# Fitting a minibinder to a conjugal transfer protein

An arginine, long and positively charged, sits in a loop between a glutamine and a glutamate. Nearby run strands rich in valine, leucine and isoleucine. This patch belongs to our target, a conjugal transfer nickase/helicase domain-containing protein from Enterobacterales.

Target sequence, possibly a single domain: MRPGEAFWQWLVTGCRSGSLIPNKPDGRIHLVAGYVFLRAPGIFHQYLTETNVPGEDKARLQKAFERLGHHRQDNGTMYTCQLYQNEQREGRFQKLSGYLVLASKIFKGDNNPGDNPLLIVI

Starting binder, a helical protein of 92 residues: MLEAYLEEFERLLRKADRMYERDMRELRSSGRSSREAERAVVEFYRKMLEDALYLFLDQVRRDFPGERGYARREAEREIRETLSSRFRRLFQ

Every structure and binding effect described here is predicted by computation, not measured. Each mutant carries substitutions in the binder and is compared with the baseline, the best design up to that point. The starting binder has no reliable predicted position on the target.

## 1. Positions 23, 42 and 83

The first mutant changes Asp23 to Met, Val42 to Arg and Leu83 to Val, in the first, second and third helices respectively. It underperforms in silico and is dropped. Neither design docks convincingly, so contacts cannot explain the difference.

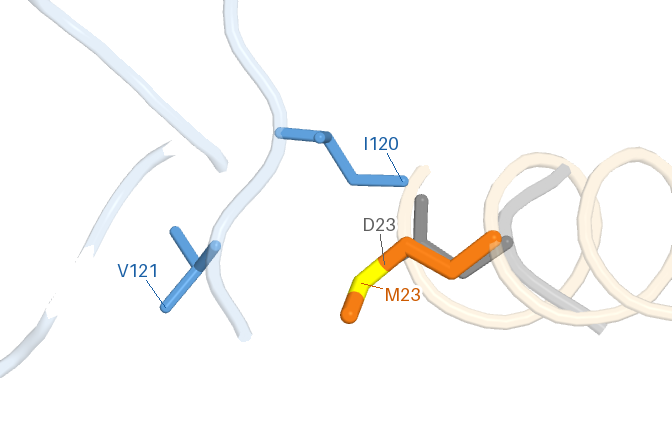
Asp23 to Met near target Ile120 and Val121, with the old binder superimposed on the new pose; in close-ups, old side chains are gray, new ones orange and target residues blue. These views use one predicted model apiece and draw its polar contacts as dashes; the description keeps to bonds found in a majority of the models.

## 2. Positions 23, 51 and 59

Asp23 to Glu in the first helix joins Asp51 to Asn and Gln59 to Lys in the second. Predicted affinity falls, and the baseline stays. The binder becomes more positive, but its placement remains too uncertain to interpret.

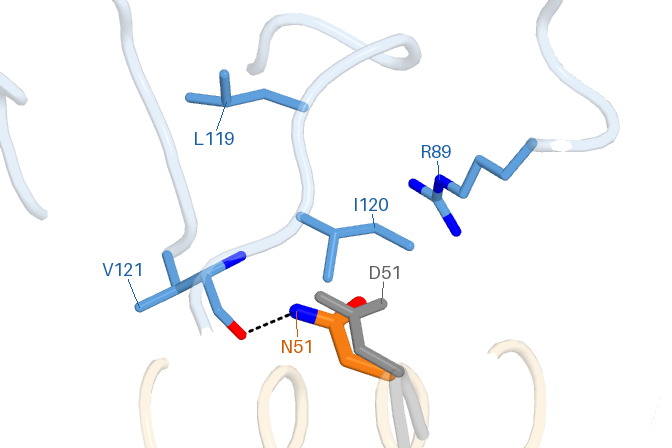
Asp51 to Asn, with target Arg89, Leu119, Ile120 and Val121.

## 3. Positions 41 and 55

With Val41 to Met and Leu55 to Met, both in the second helix, the binder is less likely to bind, by the model. These flexible hydrophobic side chains yield no dependable pose either, and neither is kept.

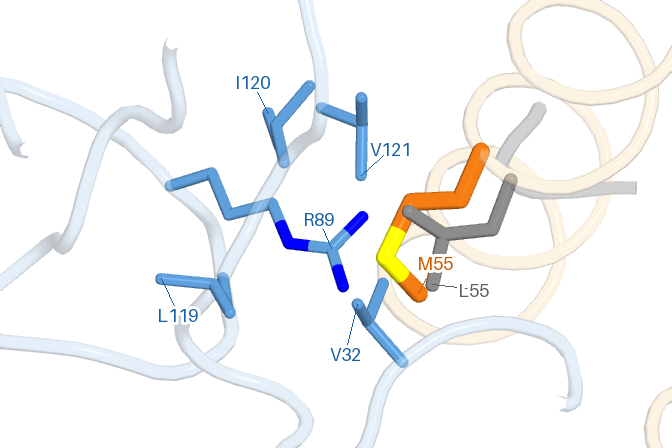
Leu55 to Met near target Arg89, Ile120 and Val121, with the old binder superimposed on the new pose.

## 4. Position 54

Tyr54 to His, in the second helix, makes the modelled interaction much stronger. The binder now settles into a defined position. His54 hydrogen-bonds to the backbone of the target's Arg89, the loop arginine, and rests against that residue and Ile120. The smaller ring, with its hydrogen-bonding nitrogens, may fit beside the loop better than tyrosine can. This mutant becomes the baseline.

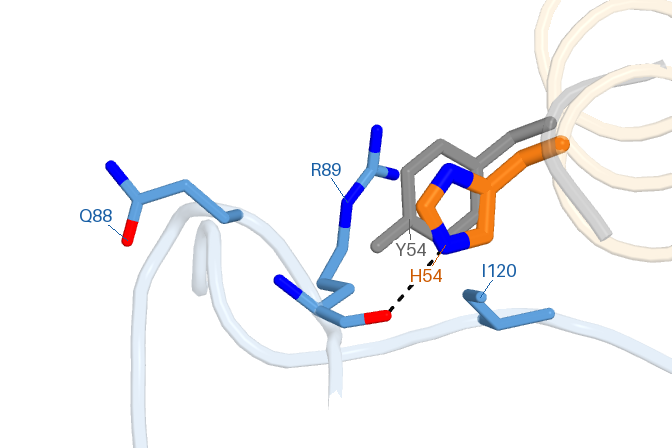
Tyr54 to His, with target Gln88, Arg89 and Ile120.

## 5. Position 58

One helical turn along, Asp58 to Val raises predicted affinity. The aspartate only grazes the target's Glu90, whereas valine packs against it. Replacing an acid near another acid probably relieves repulsion while offering a nonpolar surface to the glutamate's carbon chain. Val58 is carried forward.

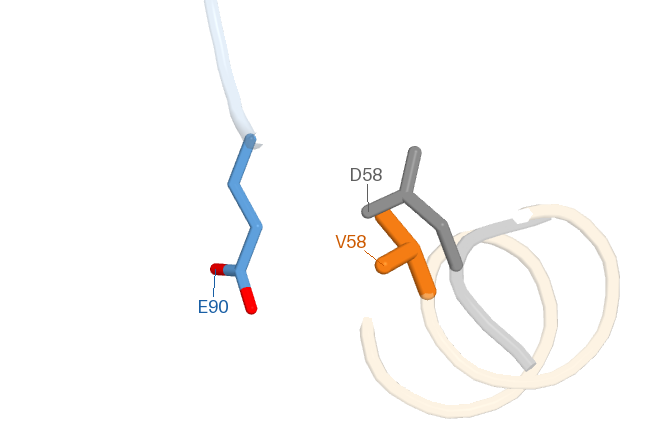
Asp58 to Val, with target Glu90.

## 6. Positions 27, 47 and 51

This mutant combines Leu27 to Met in the first helix with Lys47 to Pro and Asp51 to Arg in the second. It is far inferior by the score and is discarded.

No reliable pose survives. In the baseline, Leu27 has no lasting contact, but Lys47 lies against the target's Val32, Ala33 and Val121 and hydrogen-bonds to the Leu119 backbone. Asp51 forms a salt bridge with target Arg89, packs against Ile120 and hydrogen-bonds to the Val121 backbone. Proline could distort the helix, and arginine could repel Arg89; either might account for the loss.

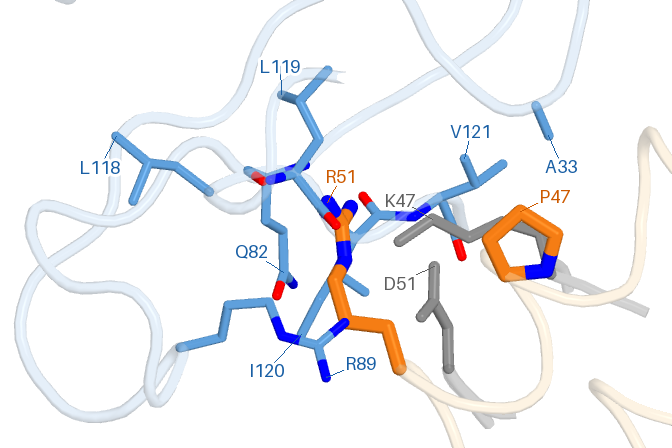
Lys47 to Pro and Asp51 to Arg, overlaid on the earlier pose near target Ala33, Arg89, Leu119 and Val121.

## 7. Position 44

Phe44 to Leu, in the second helix, leaves predicted affinity about level. Phenylalanine covers the target's Val32, Ala33, Tyr35, Leu100 and Val121. Leucine no longer reaches Val32 or Leu100, while binder Arg22 gains a salt bridge to target Asp74. A smaller hydrophobic group seems tolerable, but Phe44 stays.

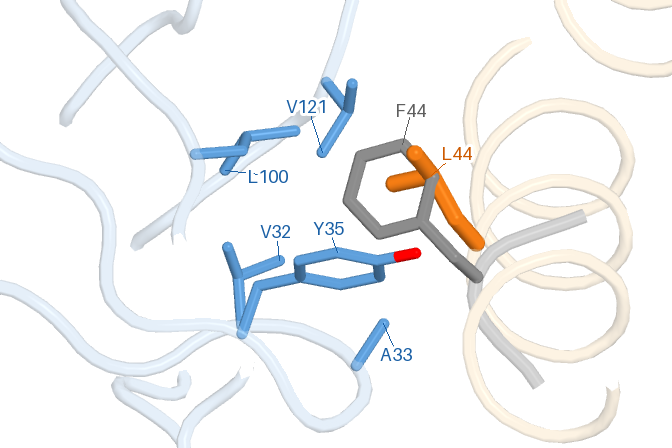
Phe44 to Leu, with target Val32, Ala33, Tyr35, Leu100 and Val121.

## 8. Positions 22 and 26

Arg22 to Glu and Glu26 to Lys swap charges along the first helix, and the mutant outperforms the baseline in silico. Arg22 packs against the target's Asp74, which Glu22 only brushes. Lys26 reaches the backbone of target Gln73 with a hydrogen bond, where Glu26 had no regular partner. That bond may help, though the two effects cannot be separated. Both substitutions are kept.

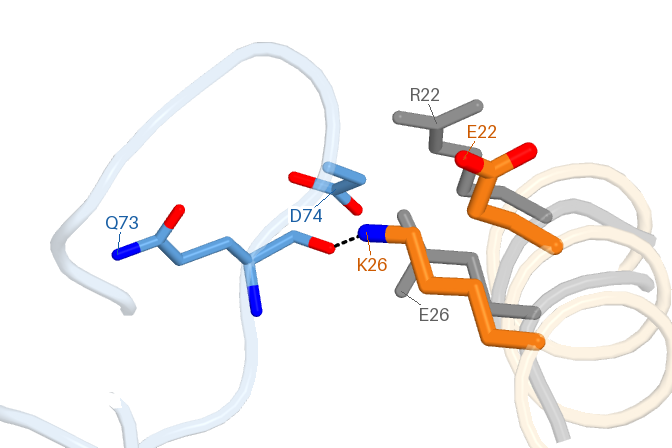
Arg22 to Glu and Glu26 to Lys, with target Gln73 and Asp74.

## 9. Positions 37 and 43

In the second helix, Ala37 to Asn comes with Glu43 to Arg. The modelled interaction gets stronger. Ala37 scarcely meets the target's Leu102, while Asn37 hydrogen-bonds to Ser104. Arg43 preserves the old packing on target Ala33 and adds a salt bridge to Asp115. Each new side chain finds a complementary polar partner, so either or both could contribute. Both enter the baseline.

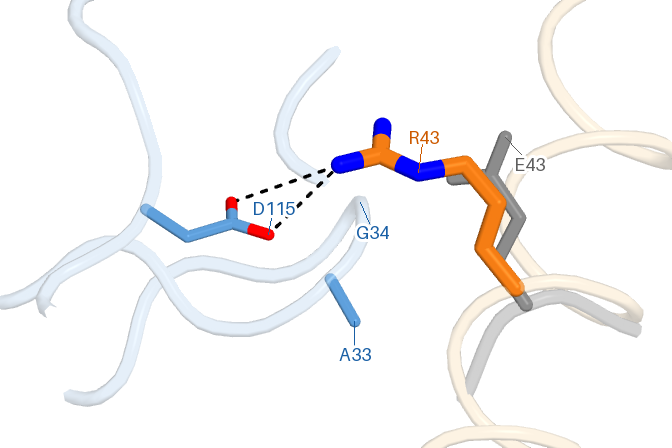
Glu43 to Arg, with target Ala33, Gly34 and Asp115.

## 10. Positions 26, 61 and 83

Lys26 to Asn, Arg61 to Lys and Leu83 to Val, one in each helix, give a mutant that is superior by the score. Position 26, whose hydrogen bond has already lapsed, holds no steady contact before or after, and neither does position 83. Unlike the arginine it replaces, Lys61 forms a salt bridge with the target's Glu90. Binder Glu22 also gains one with target Arg72. These charge pairs plausibly explain the gain, and all three substitutions go forward.

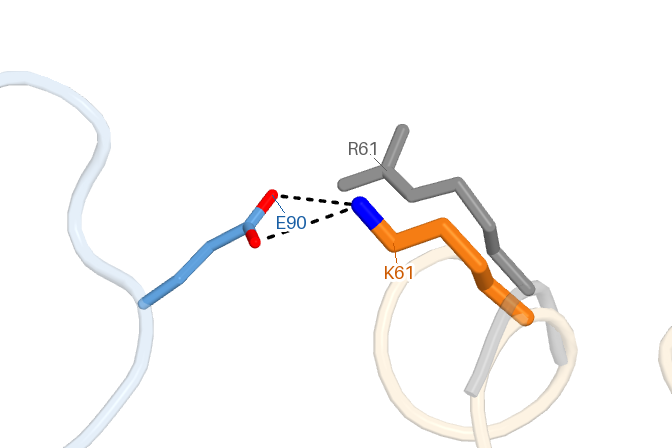
Arg61 to Lys, with target Glu90.

## 11. Position 47

Lys47 to Arg, in the second helix, leaves the binder about as likely to bind, by the model. Arginine retains the packing on the target's Val32 and Ala33 and the hydrogen bond to the Leu119 backbone. Like lysine, it sits near the positive Arg89. It gains a salt bridge to Asp115 but loses touch with Val121, perhaps an even trade. Lys47 remains.

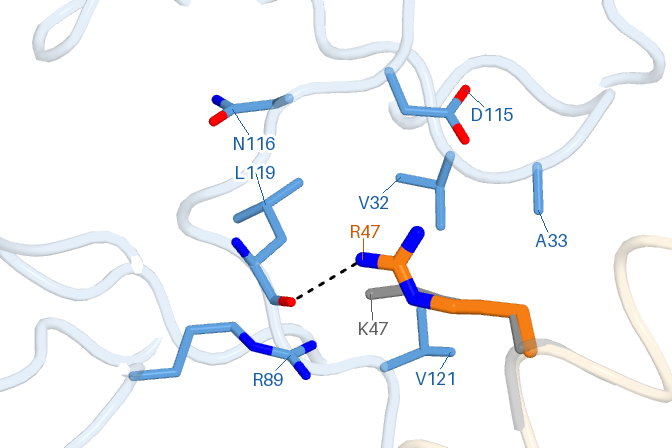
Lys47 to Arg, with target Val32, Ala33, Arg89, Asp115, Leu119 and Val121.

## 12. Position 15

On changing Lys15 to Tyr in the first helix, predicted affinity falls sharply. Both side chains pack against Ile122, the last residue of the target chain, but only lysine hydrogen-bonds to its backbone. Losing that bond probably outweighs the packing that binder Asn37 gains on target Leu102. The baseline keeps Lys15.

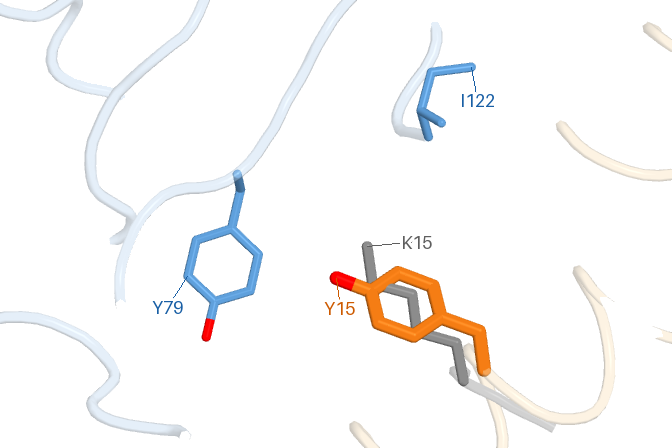
Lys15 to Tyr, with target Tyr79 and Ile122.

## 13. Positions 19 and 27

Met19 to Asn and Leu27 to Tyr, both in the first helix, make the modelled interaction much weaker. Methionine lies against the target's Arg72 and Tyr79; asparagine instead hydrogen-bonds to Asn75. Tyr27 loses the leucine's faint contact with target Leu102, though binder Asn37 now packs there. Binder Glu22 also loses its salt bridge to target Arg72. The disruption around that arginine is a likely cause, but Tyr27 may share responsibility. Neither substitution is kept.

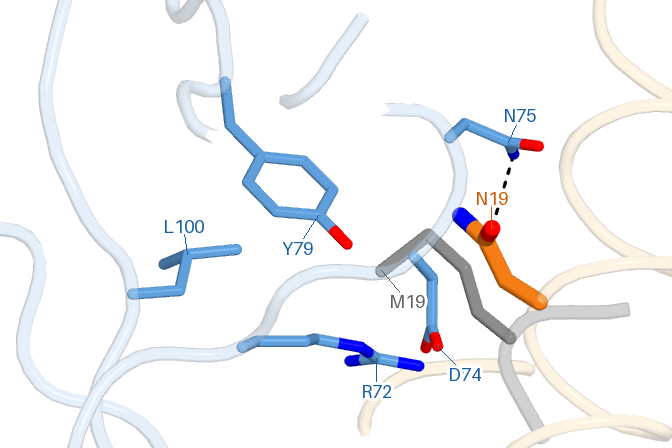
Met19 to Asn, with target Arg72, Asn75 and Tyr79.

## 14. Position 22

Shortening Glu22 to Asp in the first helix produces a near tie in silico. Either acid forms a salt bridge with the target's Arg72 while lying close to the negative Asp74. Length seems to matter little between these two, and Glu22 stays.

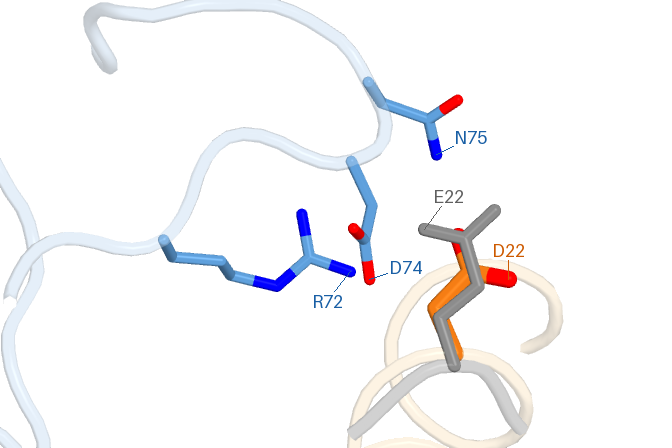
Glu22 to Asp, with target Arg72, Asp74 and Asn75.

## 15. Position 19

Met19 to Ser, alone in the first helix, lowers predicted affinity. Ser19 hydrogen-bonds to the target's Arg72 but gives up the methionine's packing on Arg72 and Tyr79, and binder Glu22 again loses its salt bridge. New packing by binder Asn37 on target Leu102, and by binder Phe44 on target Arg72, does not make up the difference. Together with the asparagine mutant, this suggests that nonpolar bulk serves better here than a hydrogen bond. Met19 is retained.

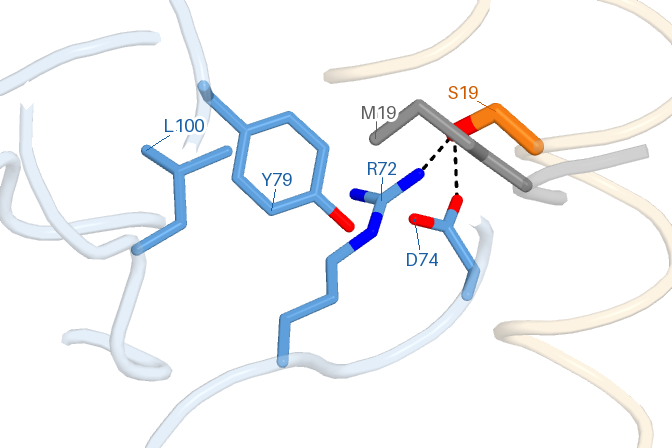
Met19 to Ser, with target Arg72, Asp74, Tyr79 and Leu100.

## 16. Positions 43, 47 and 51

Arg43 to Leu, Lys47 to Asp and Asp51 to Ile alter successive turns of the second helix. The mutant is far less likely to bind, by the model, and is set aside. It has no trustworthy pose. Leu43 and Ile51 cannot form the old salt bridges to the target's Asp115 and Arg89, and Asp47 lacks the long chain that lay along Val32, Ala33 and Val121. Their separate costs are unknown.

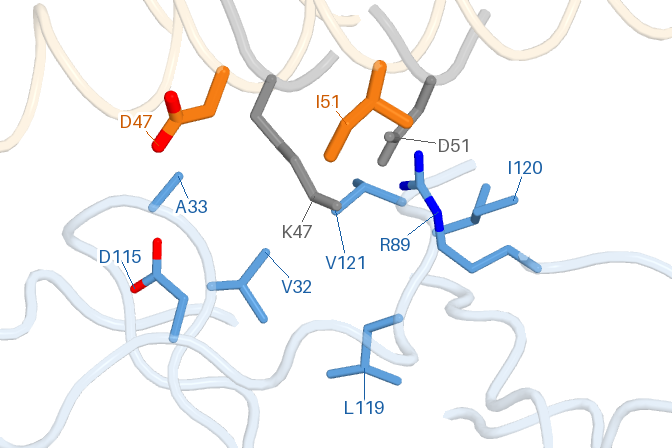
Lys47 to Asp and Asp51 to Ile, overlaid on the earlier pose near target Val32, Arg89, Asp115 and Val121.

## 17. Positions 40, 41 and 61

A mutant carrying Ala40 to Met, Val41 to Met and Lys61 to Asn, all in the second helix, underperforms in silico. Alanine fits against the target's Gly34, whereas Met40 only skims it and nearby residues. Position 41 brushes target Tyr35 either way, and Asn61 loses the salt bridge to target Glu90. Binder Glu22 and Asn37 also lose their bonds to target Arg72 and Ser104. Extra bulk may shift the helix, but the lost charge could matter too. The baseline is unchanged.

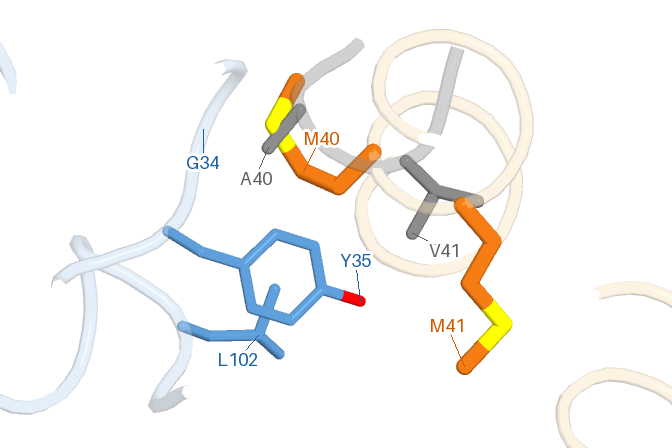
Ala40 to Met and Val41 to Met, with target Gly34, Tyr35 and Leu102.

## 18. Position 12

With Leu12 to Ile in the first helix, the binder is inferior by the score. Leucine packs against the target's Ile122, while isoleucine, which branches closer to the backbone, makes no lasting contact. The distant salt bridge from binder Lys61 to target Glu90 also disappears. Side-chain shape appears to matter even at equal size, and Leu12 stays.

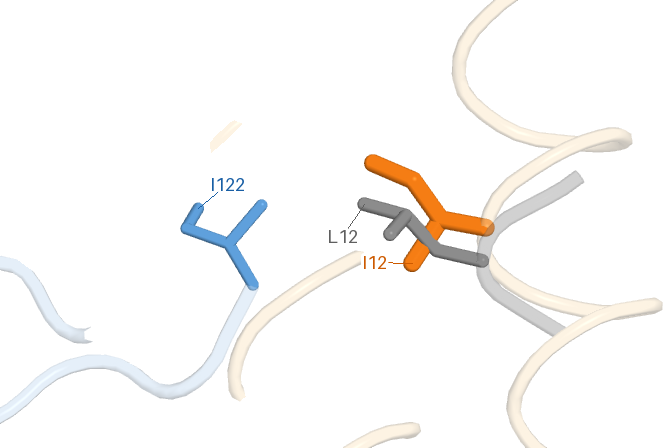
Leu12 to Ile, with target Ile122.

## 19. Positions 32, 47 and 51

Arg32 to Lys, in a binder loop, accompanies Lys47 to Glu and Asp51 to Tyr in the second helix. Predicted affinity falls steeply, and the mutant is dropped. The model can no longer place it with confidence. Arg32 had rested against the target's Lys105 despite their like charges, and lysine preserves that charge. Likelier causes are the charge reversal at 47 and the bulky ring replacing the acid that paired with target Arg89, although no substitution is isolated.

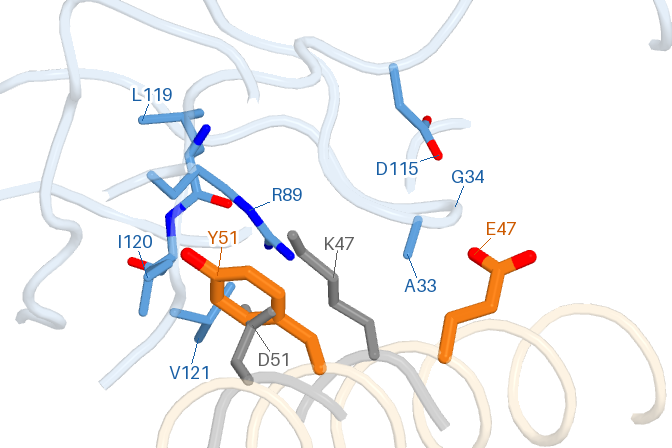
Lys47 to Glu and Asp51 to Tyr, overlaid on the earlier pose near target Arg89, Asp115, Ile120 and Val121.

## The resulting design

The best design is mutant 10, which far outperforms the start in silico and has a confidently predicted interface. It carries Glu22, Asn26, Asn37, Arg43, His54, Val58, Lys61 and Val83.

Final sequence: MLEAYLEEFERLLRKADRMYEEDMRNLRSSGRSSRENERAVVRFYRKMLEDALHLFLVQVKRDFPGERGYARREAEREIRETVSSRFRRLFQ

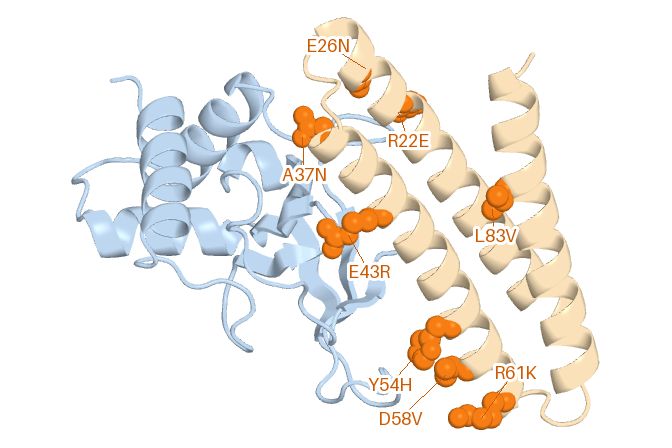
The final complex, with the target pale blue, the binder pale orange and side chains that differ from the start as orange spheres.

## What this target wants

The predictions favor a second helix laid along the target's Val32 to Tyr35 and Leu119 to Val121. Binder position 44 suits phenylalanine or leucine, supported by hydrophobic Met48 and Leu55. Position 47 suits lysine or arginine, long enough to pack and hydrogen-bond to the target backbone. At the target's Arg89 loop, the favored binder residues are an acid at 51, histidine at 54 and valine at 58, with histidine giving the largest predicted gain.

On the first helix, the predictions favor Leu12 and Lys15 against target Ile122, and Met19 against target Arg72 and Tyr79. Either acid at 22 pairs with that arginine, as does binder Asp23. Binder Asn37, Arg43 and Lys61 complement target Ser104, Asp115 and Glu90, though each arrived alongside other substitutions.

The predictions argue against isoleucine at 12, tyrosine at 15 or 54, small polar residues at 19, an acid at 58 and, less certainly, bulk at 40. Above all, they favor preserving the long basic side chain at 47 and the acid at 51: every mutant that replaces both loses its pose.